# Minibinder replacements against a RelE/ParE family toxin

The target is a RelE/ParE family toxin from a type II toxin-antitoxin system of Alphaproteobacteria. Its binding site consists mostly of loops and strands, with a few helical residues.

Target sequence: MPEPELAFQVAFFATPNGNKPAWEFLKLLDKEDRSRVGFDLKRVQIGFPVGMPLCRPFGDGLYELRCSLPSKREARLLFFVFEDTLIIVSGFIKKTQKTPEQELQKARERKKEFLSNTSKE

Starting minibinder, 91 residues: MSRERRRRLLFARNLAREAGSPETALRILELIAELGLTSARRLFRAYQRFADEWVRSARERGDEDEDRSENGIAEAPEAFEEALREEAERQ

The two are predicted to dock like this:
């Protein structure tokens, strides 16, 4: 079955210990919710740049993928773009109208760590 | 057609979709061609600069409403056009 043309690849940020926070978040979702996130992520891979309601910019090169899940919950994946790859740095279920500042701060630090490590290589 | 040229065309199409109207989309595509922005990477850098400034400007206004952050280009096409020009000057 032919795949649509993808403008971007996807990779999940790994901590120095090898942990992948956003990947671990996805594993906690049931199969239907996880499949929806995968579908929406592919929409970003094809259509980025894309704005609301699918993606929201947060400044400093950070973006938020917004998923309405079959379980009636709202998932968020924070990411940045490096070369032709979307680097997913966090995932969470939205519990308030605003994205938690703690999640944004973690995403900024993970982006900084990623860029520091790739420049050494 | 090369993979890199195809990626550029896809990225330009996606930007034009975000313009919100056929008139603005055409103006953006014509500007990209006029400026000689021939790579997806350069188009992405222009978009990212625009998006970062969009967020900065909204913060200065105290606008935290998630629903006000529509597609950005449609709301401020001249700002995106300026970001394209700034990217072209980076040669």
């Amino acid at each position: 079955m032919p795949e649509p043309e993808l403008a971007f690849q996807v990779a999940f940020f790994a901590t120095p210990n090898g942990n992948k926070p956003a990947w671990e978040f996805l594993k906690l979702l049931d199969k239907e919710d996880r499949s929806r996130v995968g579908f929406d992520l592919k929409r970003v891979q094809i259509g980025f740049p894309v704005g609301m309601p699918l993606c929201r910019p947060f400044g400093d090169g950070l973006y938020e993928l917004r998923c309405s899940l079959p379980s009636k919950r709202e998932a968020r994946l924070l990411f940045f773009v490096f070369e032709d790859t979307l680097i997913i740095v966090s995932g969470f279920i939205k519990k308030t109208q605003k994205t938690p500042e703690q999640e944004l701060q973690k995403a900024r630090e993970r982006k900084k760590e990623f860029l520091s490590n790739t420049s050494k290589e | 057609m090369s993979r890199e040229r195809r990626r550029r065309l896809l990225f330009a199409r996606n930007l034009a979709r975000e313009a919100g109207s056929p008139e603005t989309a055409l103006r953006i595509l014509e500007l990209i061609a006029e400026l000689g922005l021939t790579s997806a990477r350069r188009l992405f850098r222009a978009y990212q600069r625009f998006a970062d400034e969009w967020v900065r400007s909204a913060r200065e206004r105290g606008d935290e409403d998630e629903d006000r952050s529509e597609n950005g280009i449609a709301e401020a096409p001249e700002a995106f056009e300026e970001a394209l020009r700034e990217e072209a000057e980076r040669q």

Binder helix 1 lies against target residues E5, A7, F8, D84 and the stretch from I46 to G51. Helix 3 covers target F48, P49, P57 to G61, Y63 and V81, and the following loop reaches target R56, R66 and K94. All structures and binding effects here are computed, not measured, and may be mistaken.

## Y47L + E70Y

Binder Y47, in helix 3, rests against target P49 and Y63, while E70 in the binder loop grazes target M52. With both replaced, the design is a much poorer predicted binder than the start.

L47 touches target F48 and P49 but not Y63, and Y70 meets target R56. Binder Q48 also loses its hydrogen bond to Y63. Leucine probably cannot span the surface that the tyrosine ring covers, though Y70 may share the blame.

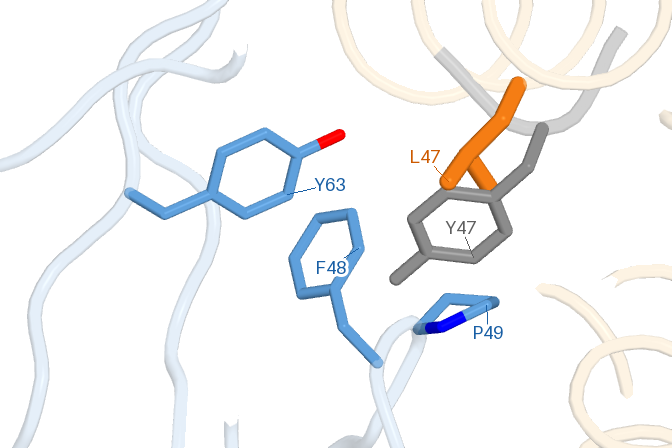
Y47L beside target F48, P49 and Y63, with the old side chain gray, the new one orange and target residues blue. In every panel, a dashed line is a polar contact in that particular model; the text follows the consensus of the predictions, so the two can differ.

## Q48E + E70L

In helix 3, binder Q48 touches target G61 and hydrogen-bonds to Y63; binder E70 again has only marginal contact with target M52. The result is neither a better nor a poorer predicted binder, so the start remains the best design so far.

E48 keeps the G61 contact without the hydrogen bond, and the backbone of L70 bonds to that of M52. The loss and gain may cancel, or both may matter little.

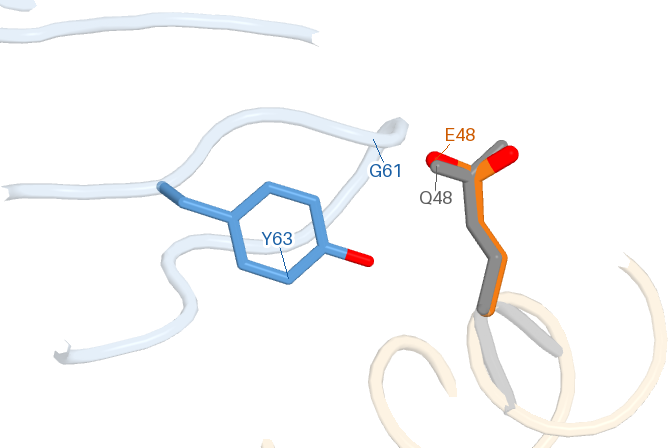
Q48E with target G61 and Y63.

## A51Y + V55I

Both binder residues sit in helix 3, A51 against target P57 and V55 across target P57, F58 and G59. Enlarging them gives a far poorer predicted binder.

Y51 still touches only P57, and I55 loses G59. The helix likely lies too close to this strand to accept the extra bulk.

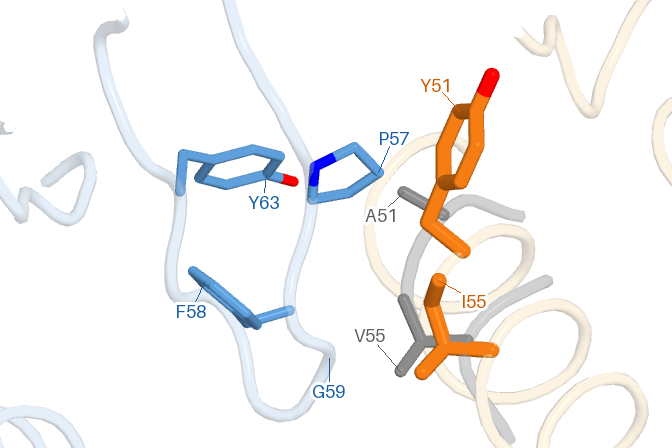
A51Y + V55I near target P57, F58, G59 and Y63.

## L26E + F44V

Binder L26, in helix 2, has no stable contact with the target, whereas F44 in helix 3 leans on target F48 and V81. This design is a better predicted binder, and both replacements carry forward.

V44 sits against target F8 and V81, and E26 stays off the interface. In helix 1, binder L10 gains target A7, F11 gains target F48, and R3 forms a salt bridge with target D84. Binder Q48 loses its hydrogen bond to target Y63. Removing the rigid ring may let helix 1 settle closer, although an indirect effect of E26 cannot be excluded.

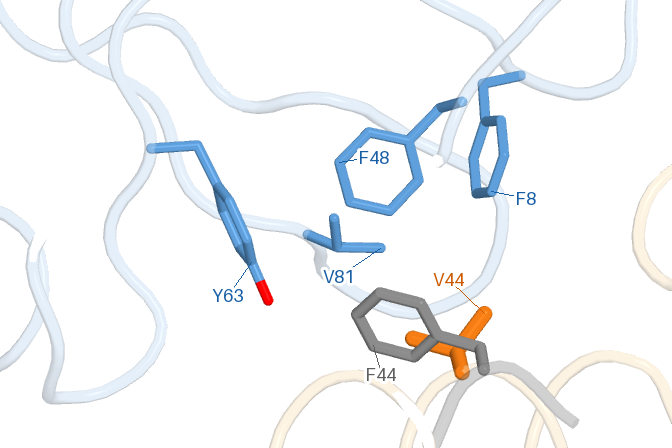
F44V among target F8, F48, Y63 and V81.

## R3F + R7Q

Binder R3 pairs with the charge of target D84, and R7, a turn along helix 1, touches D84 and hydrogen-bonds to the backbone of target A7. Replacing them makes a poorer predicted binder than the best design so far.

F3 touches D84 without a salt bridge, while Q7 keeps the old contacts and adds target F8. Losing positive charge beside an aspartate is a plausible cause.

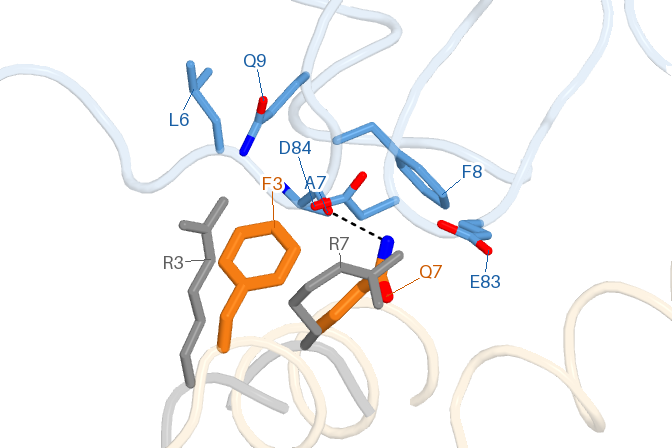
R3F + R7Q near target A7, F8, E83 and D84.

## R8Y + Q48N

Binder R8, in helix 1, makes no lasting target contact, and Q48 now simply rests on target Y63. The pair yields a better predicted binder and is kept.

N48 regains the hydrogen bond to Y63 and the contact with target G61, while Y8 stays clear of the target. Binder A51 also reaches Y63, and binder R13 bonds to the backbone of target I46. The shorter amide may seat helix 3 more snugly, but its effect is not separated from that of Y8.

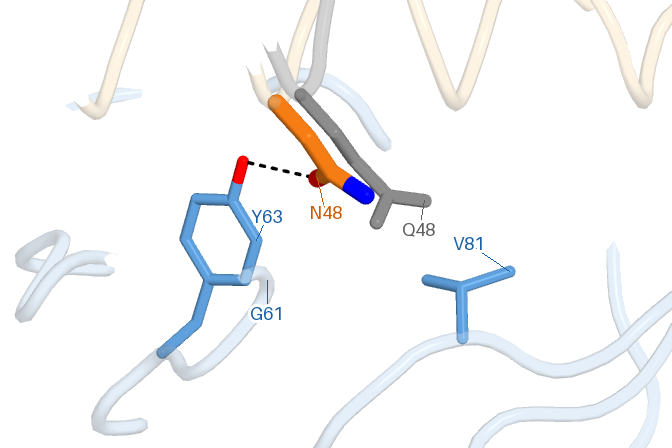
Q48N with target G61, Y63 and V81.

## L10R + V44R

Binder L10 touches target E5 and A7, and binder V44 touches target F8 and V81. With arginine at both positions, predicted binding is about unchanged, and neither is kept.

R10 shifts to target L6 and F8, and R44 retains V81. The long aliphatic part of arginine can probably stand in for a hydrophobic side chain here.

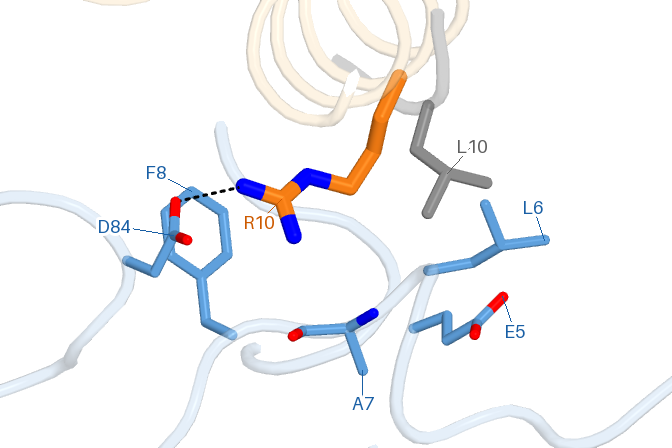
L10R beside target E5, L6, A7 and F8.

## R41E + S69R

Binder R41, in helix 3, has no consistent partner, and S69 in the binder loop lies against target M52. The design is a comparable predicted binder, leaving the best design so far in place.

E41 also finds no partner, and R69 only brushes M52. Both positions appear peripheral.

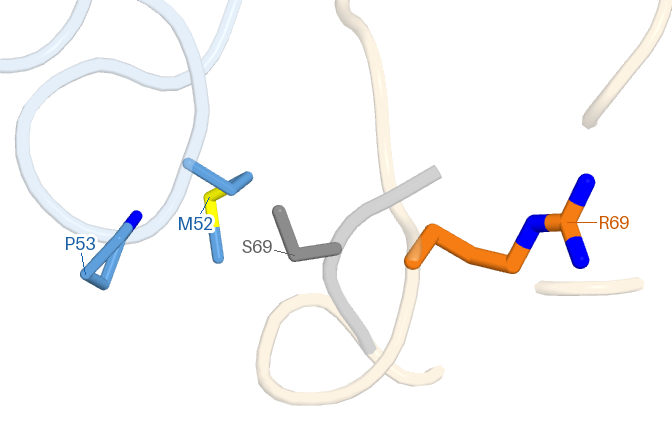
S69R near target M52 and P53.

## R17W + D52R

Binder R17, in helix 1, hydrogen-bonds to the backbone of target G47 and P49. Binder D52, in helix 3, bonds to the backbone of target D60 despite their like charges. A much poorer predicted binder results from replacing the two.

W17 makes no stable contact, and R52 merely touches target G59. The lost backbone bonds likely explain the drop, and reversing the charge near D60 produces no salt bridge to compensate.

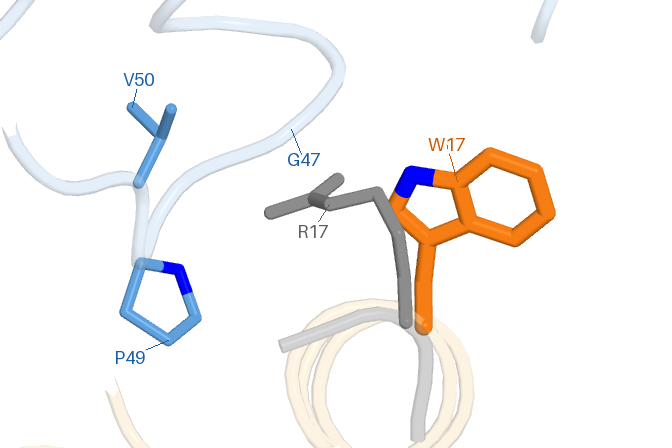
R17W with target G47, P49 and V50.

## N14Q + E18D

In helix 1, binder N14 hydrogen-bonds to the backbone of target I46 and F48 and nestles against G47 and F48. Binder E18 lies over target P49 and V50. These replacements make the design a poorer predicted binder.

Q14 keeps the bond to F48 but loses that to I46, and D18 no longer holds on to the target. Binder E66 also loses its salt bridge with target R56. Both functional groups are preserved, so side-chain length seems to matter at one or both positions.

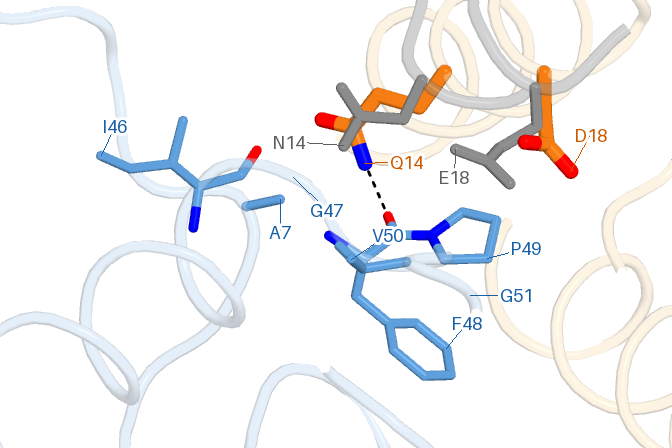
N14Q + E18D along the target stretch from I46 to G51.

## Y47L + D52Y

Binder Y47 now contacts target F48, P49 and Y63, while binder D52 bonds to the backbone of target D60. Compared with the best design so far, this is a far poorer predicted binder.

The binder adopts a different pose, with L47 against target F39 and R43 and Y52 against target P53. Helix 3 has probably lost its anchors. Both designs containing Y47L fare badly, though neither isolates it.

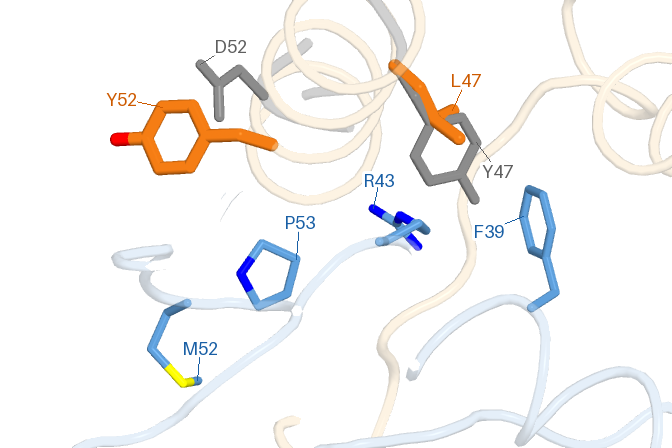
Y47L + D52Y near target F39, R43, M52 and P53, with the old binder laid onto the new pose.

## R6N + N14M

Binder R6, in helix 1, forms a salt bridge with target E5, and binder N14 bonds to the backbone of target I46 and F48. The outcome is a much poorer predicted binder.

N6 holds E5 by a hydrogen bond instead, and M14 touches only target P49. Binder F11 comes away from target F8 and F48. Methionine cannot reproduce the amide's bonds, which, with the lost salt bridge, may loosen helix 1.

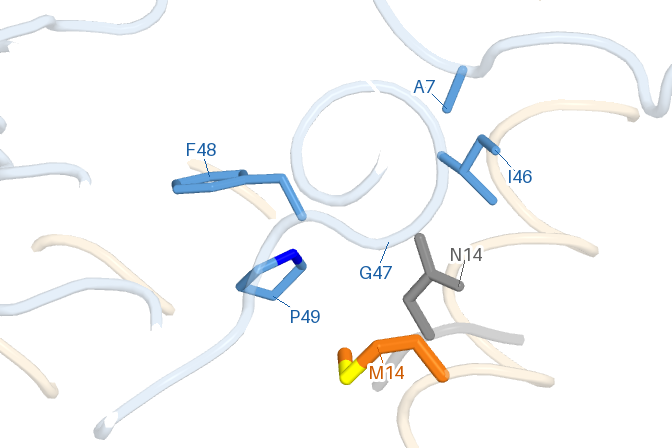
N14M beside target I46, G47, F48 and P49.

## L10I + E18V

Binder L10 rests on target E5 and A7, and binder E18 on target P49 and V50. Placing beta-branched residues at both gives a poorer predicted binder.

I10 keeps the same partners, but V18 scarcely reaches P49, and binder R17 loses its bond to the P49 backbone. Position 18 is the likelier cause, since valine, like aspartate, is shorter than glutamate.

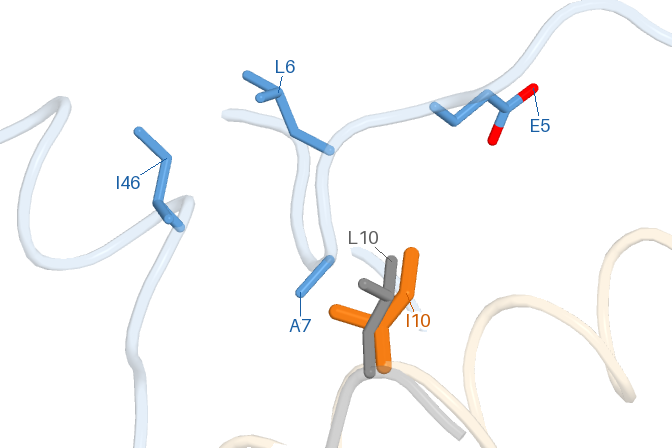
L10I with target E5, L6, A7 and I46.

## F11L + A76N

Binder F11, in helix 1, contacts target F8, F48 and P49, while A76 in the binder loop has no stable target contact. Together the replacements produce a better predicted binder, and both are retained.

L11 touches only F8, and N76 remains off the interface. Binder R6 now lies against target E5, and R7 against target A7 and F8. The smaller leucine may let the start of helix 1 approach the target, though N76 could contribute by shaping the loop.

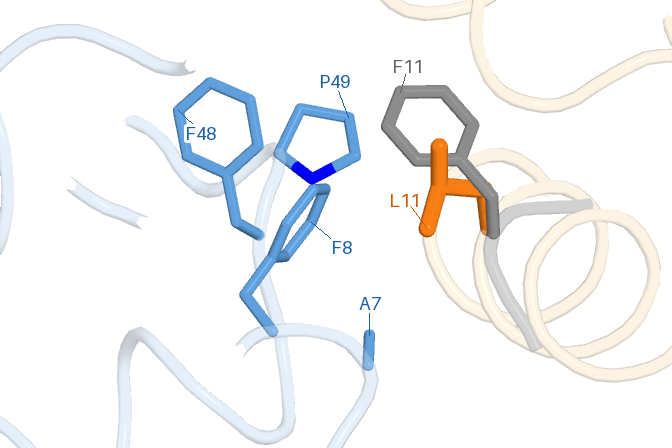
F11L near target A7, F8, F48 and P49.

## N14M + A51Y

Binder N14 now bonds to the backbone of target I46, G47 and F48, and binder A51 fits against target P57 and Y63. This combination is a far poorer predicted binder than the best design so far.

M14 touches target G47 and P49 without hydrogen bonds, Y51 keeps only P57, and binder N71 lets go of target M52. Each replacement has appeared in an earlier large drop, so lost polar bonds and crowding may both contribute.

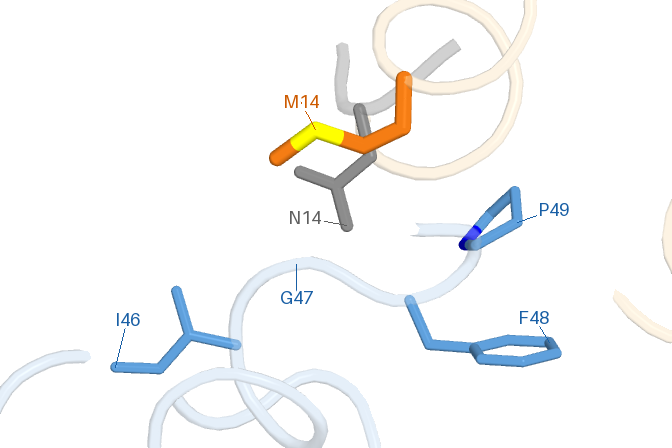
N14M against the target stretch from I46 to P49.

## R3E + N14G

Binder R3 has no lasting contact at this stage, whereas N14 grips the target backbone from I46 to F48. Replacing both leaves a poorer predicted binder.

E3 has no partner either, and G14 only skims target G47 and P49. The missing amide is the likely cause, and glycine may also destabilize the helix.

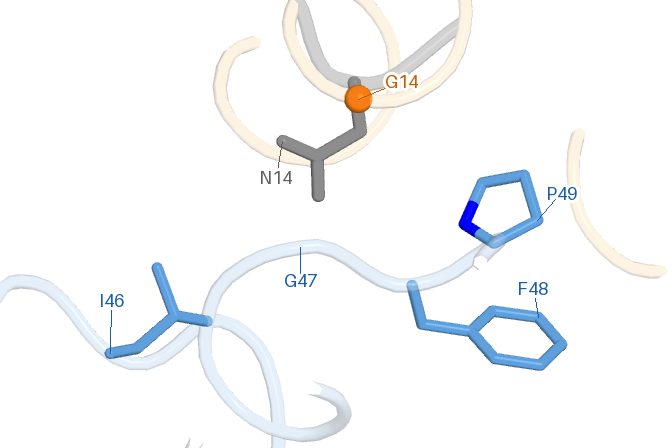
N14G with target I46, G47, F48 and P49.

## R8Y + L11 and the other retained replacements

The best design overall carries R8Y + F11L + L26E + F44V + Q48N + A76N. It is a far better predicted binder than the start, and its interface is modelled with confidence.

Final sequence: MSRERRRYLLLARNLAREAGSPETAERILELIAELGLTSARRLVRAYNRFADEWVRSARERGDEDEDRSENGIAENPEAFEEALREEAERQ

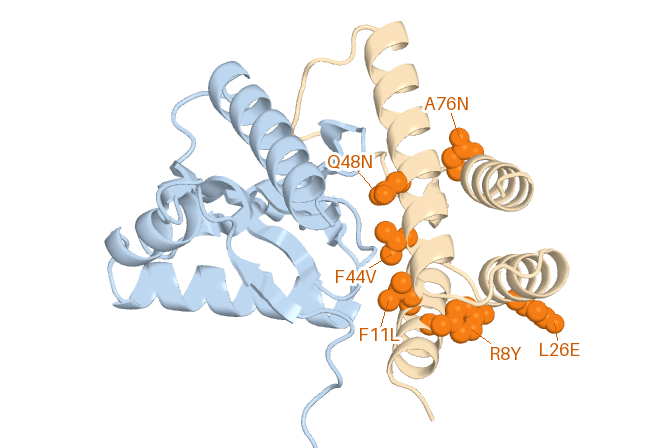
The whole final complex, with the target pale blue, the binder pale orange and side chains that differ from the start as orange spheres.

## What the target wants from a binder

The predictions favor polar side chains that bond to the target's exposed backbone: binder N14 and R17 along target I46 to P49, and binder D52 at target D60. Asparagine at 14 has the strongest support, since every design replacing it is a poorer predicted binder. They also favor a tyrosine at binder 47 over target F48, P49 and Y63, with compact A51 and V55 against target P57.

Around these anchors, the favored binder has leucine at 11 and valine at 44 in place of phenylalanines, a short amide at 48, the reach of glutamate at 18, and arginines at 6 and 7 near target E5 and D84. Binder positions 10, 41, 44 and 69 appear to tolerate some variation.

Because the replacements come in pairs, these assignments are inferences. The predictions argue against extra bulk at binder 51 and 55, shorter side chains at 18, losing the ring at 47, and trading hydrogen bonds to the target backbone for larger or more hydrophobic groups.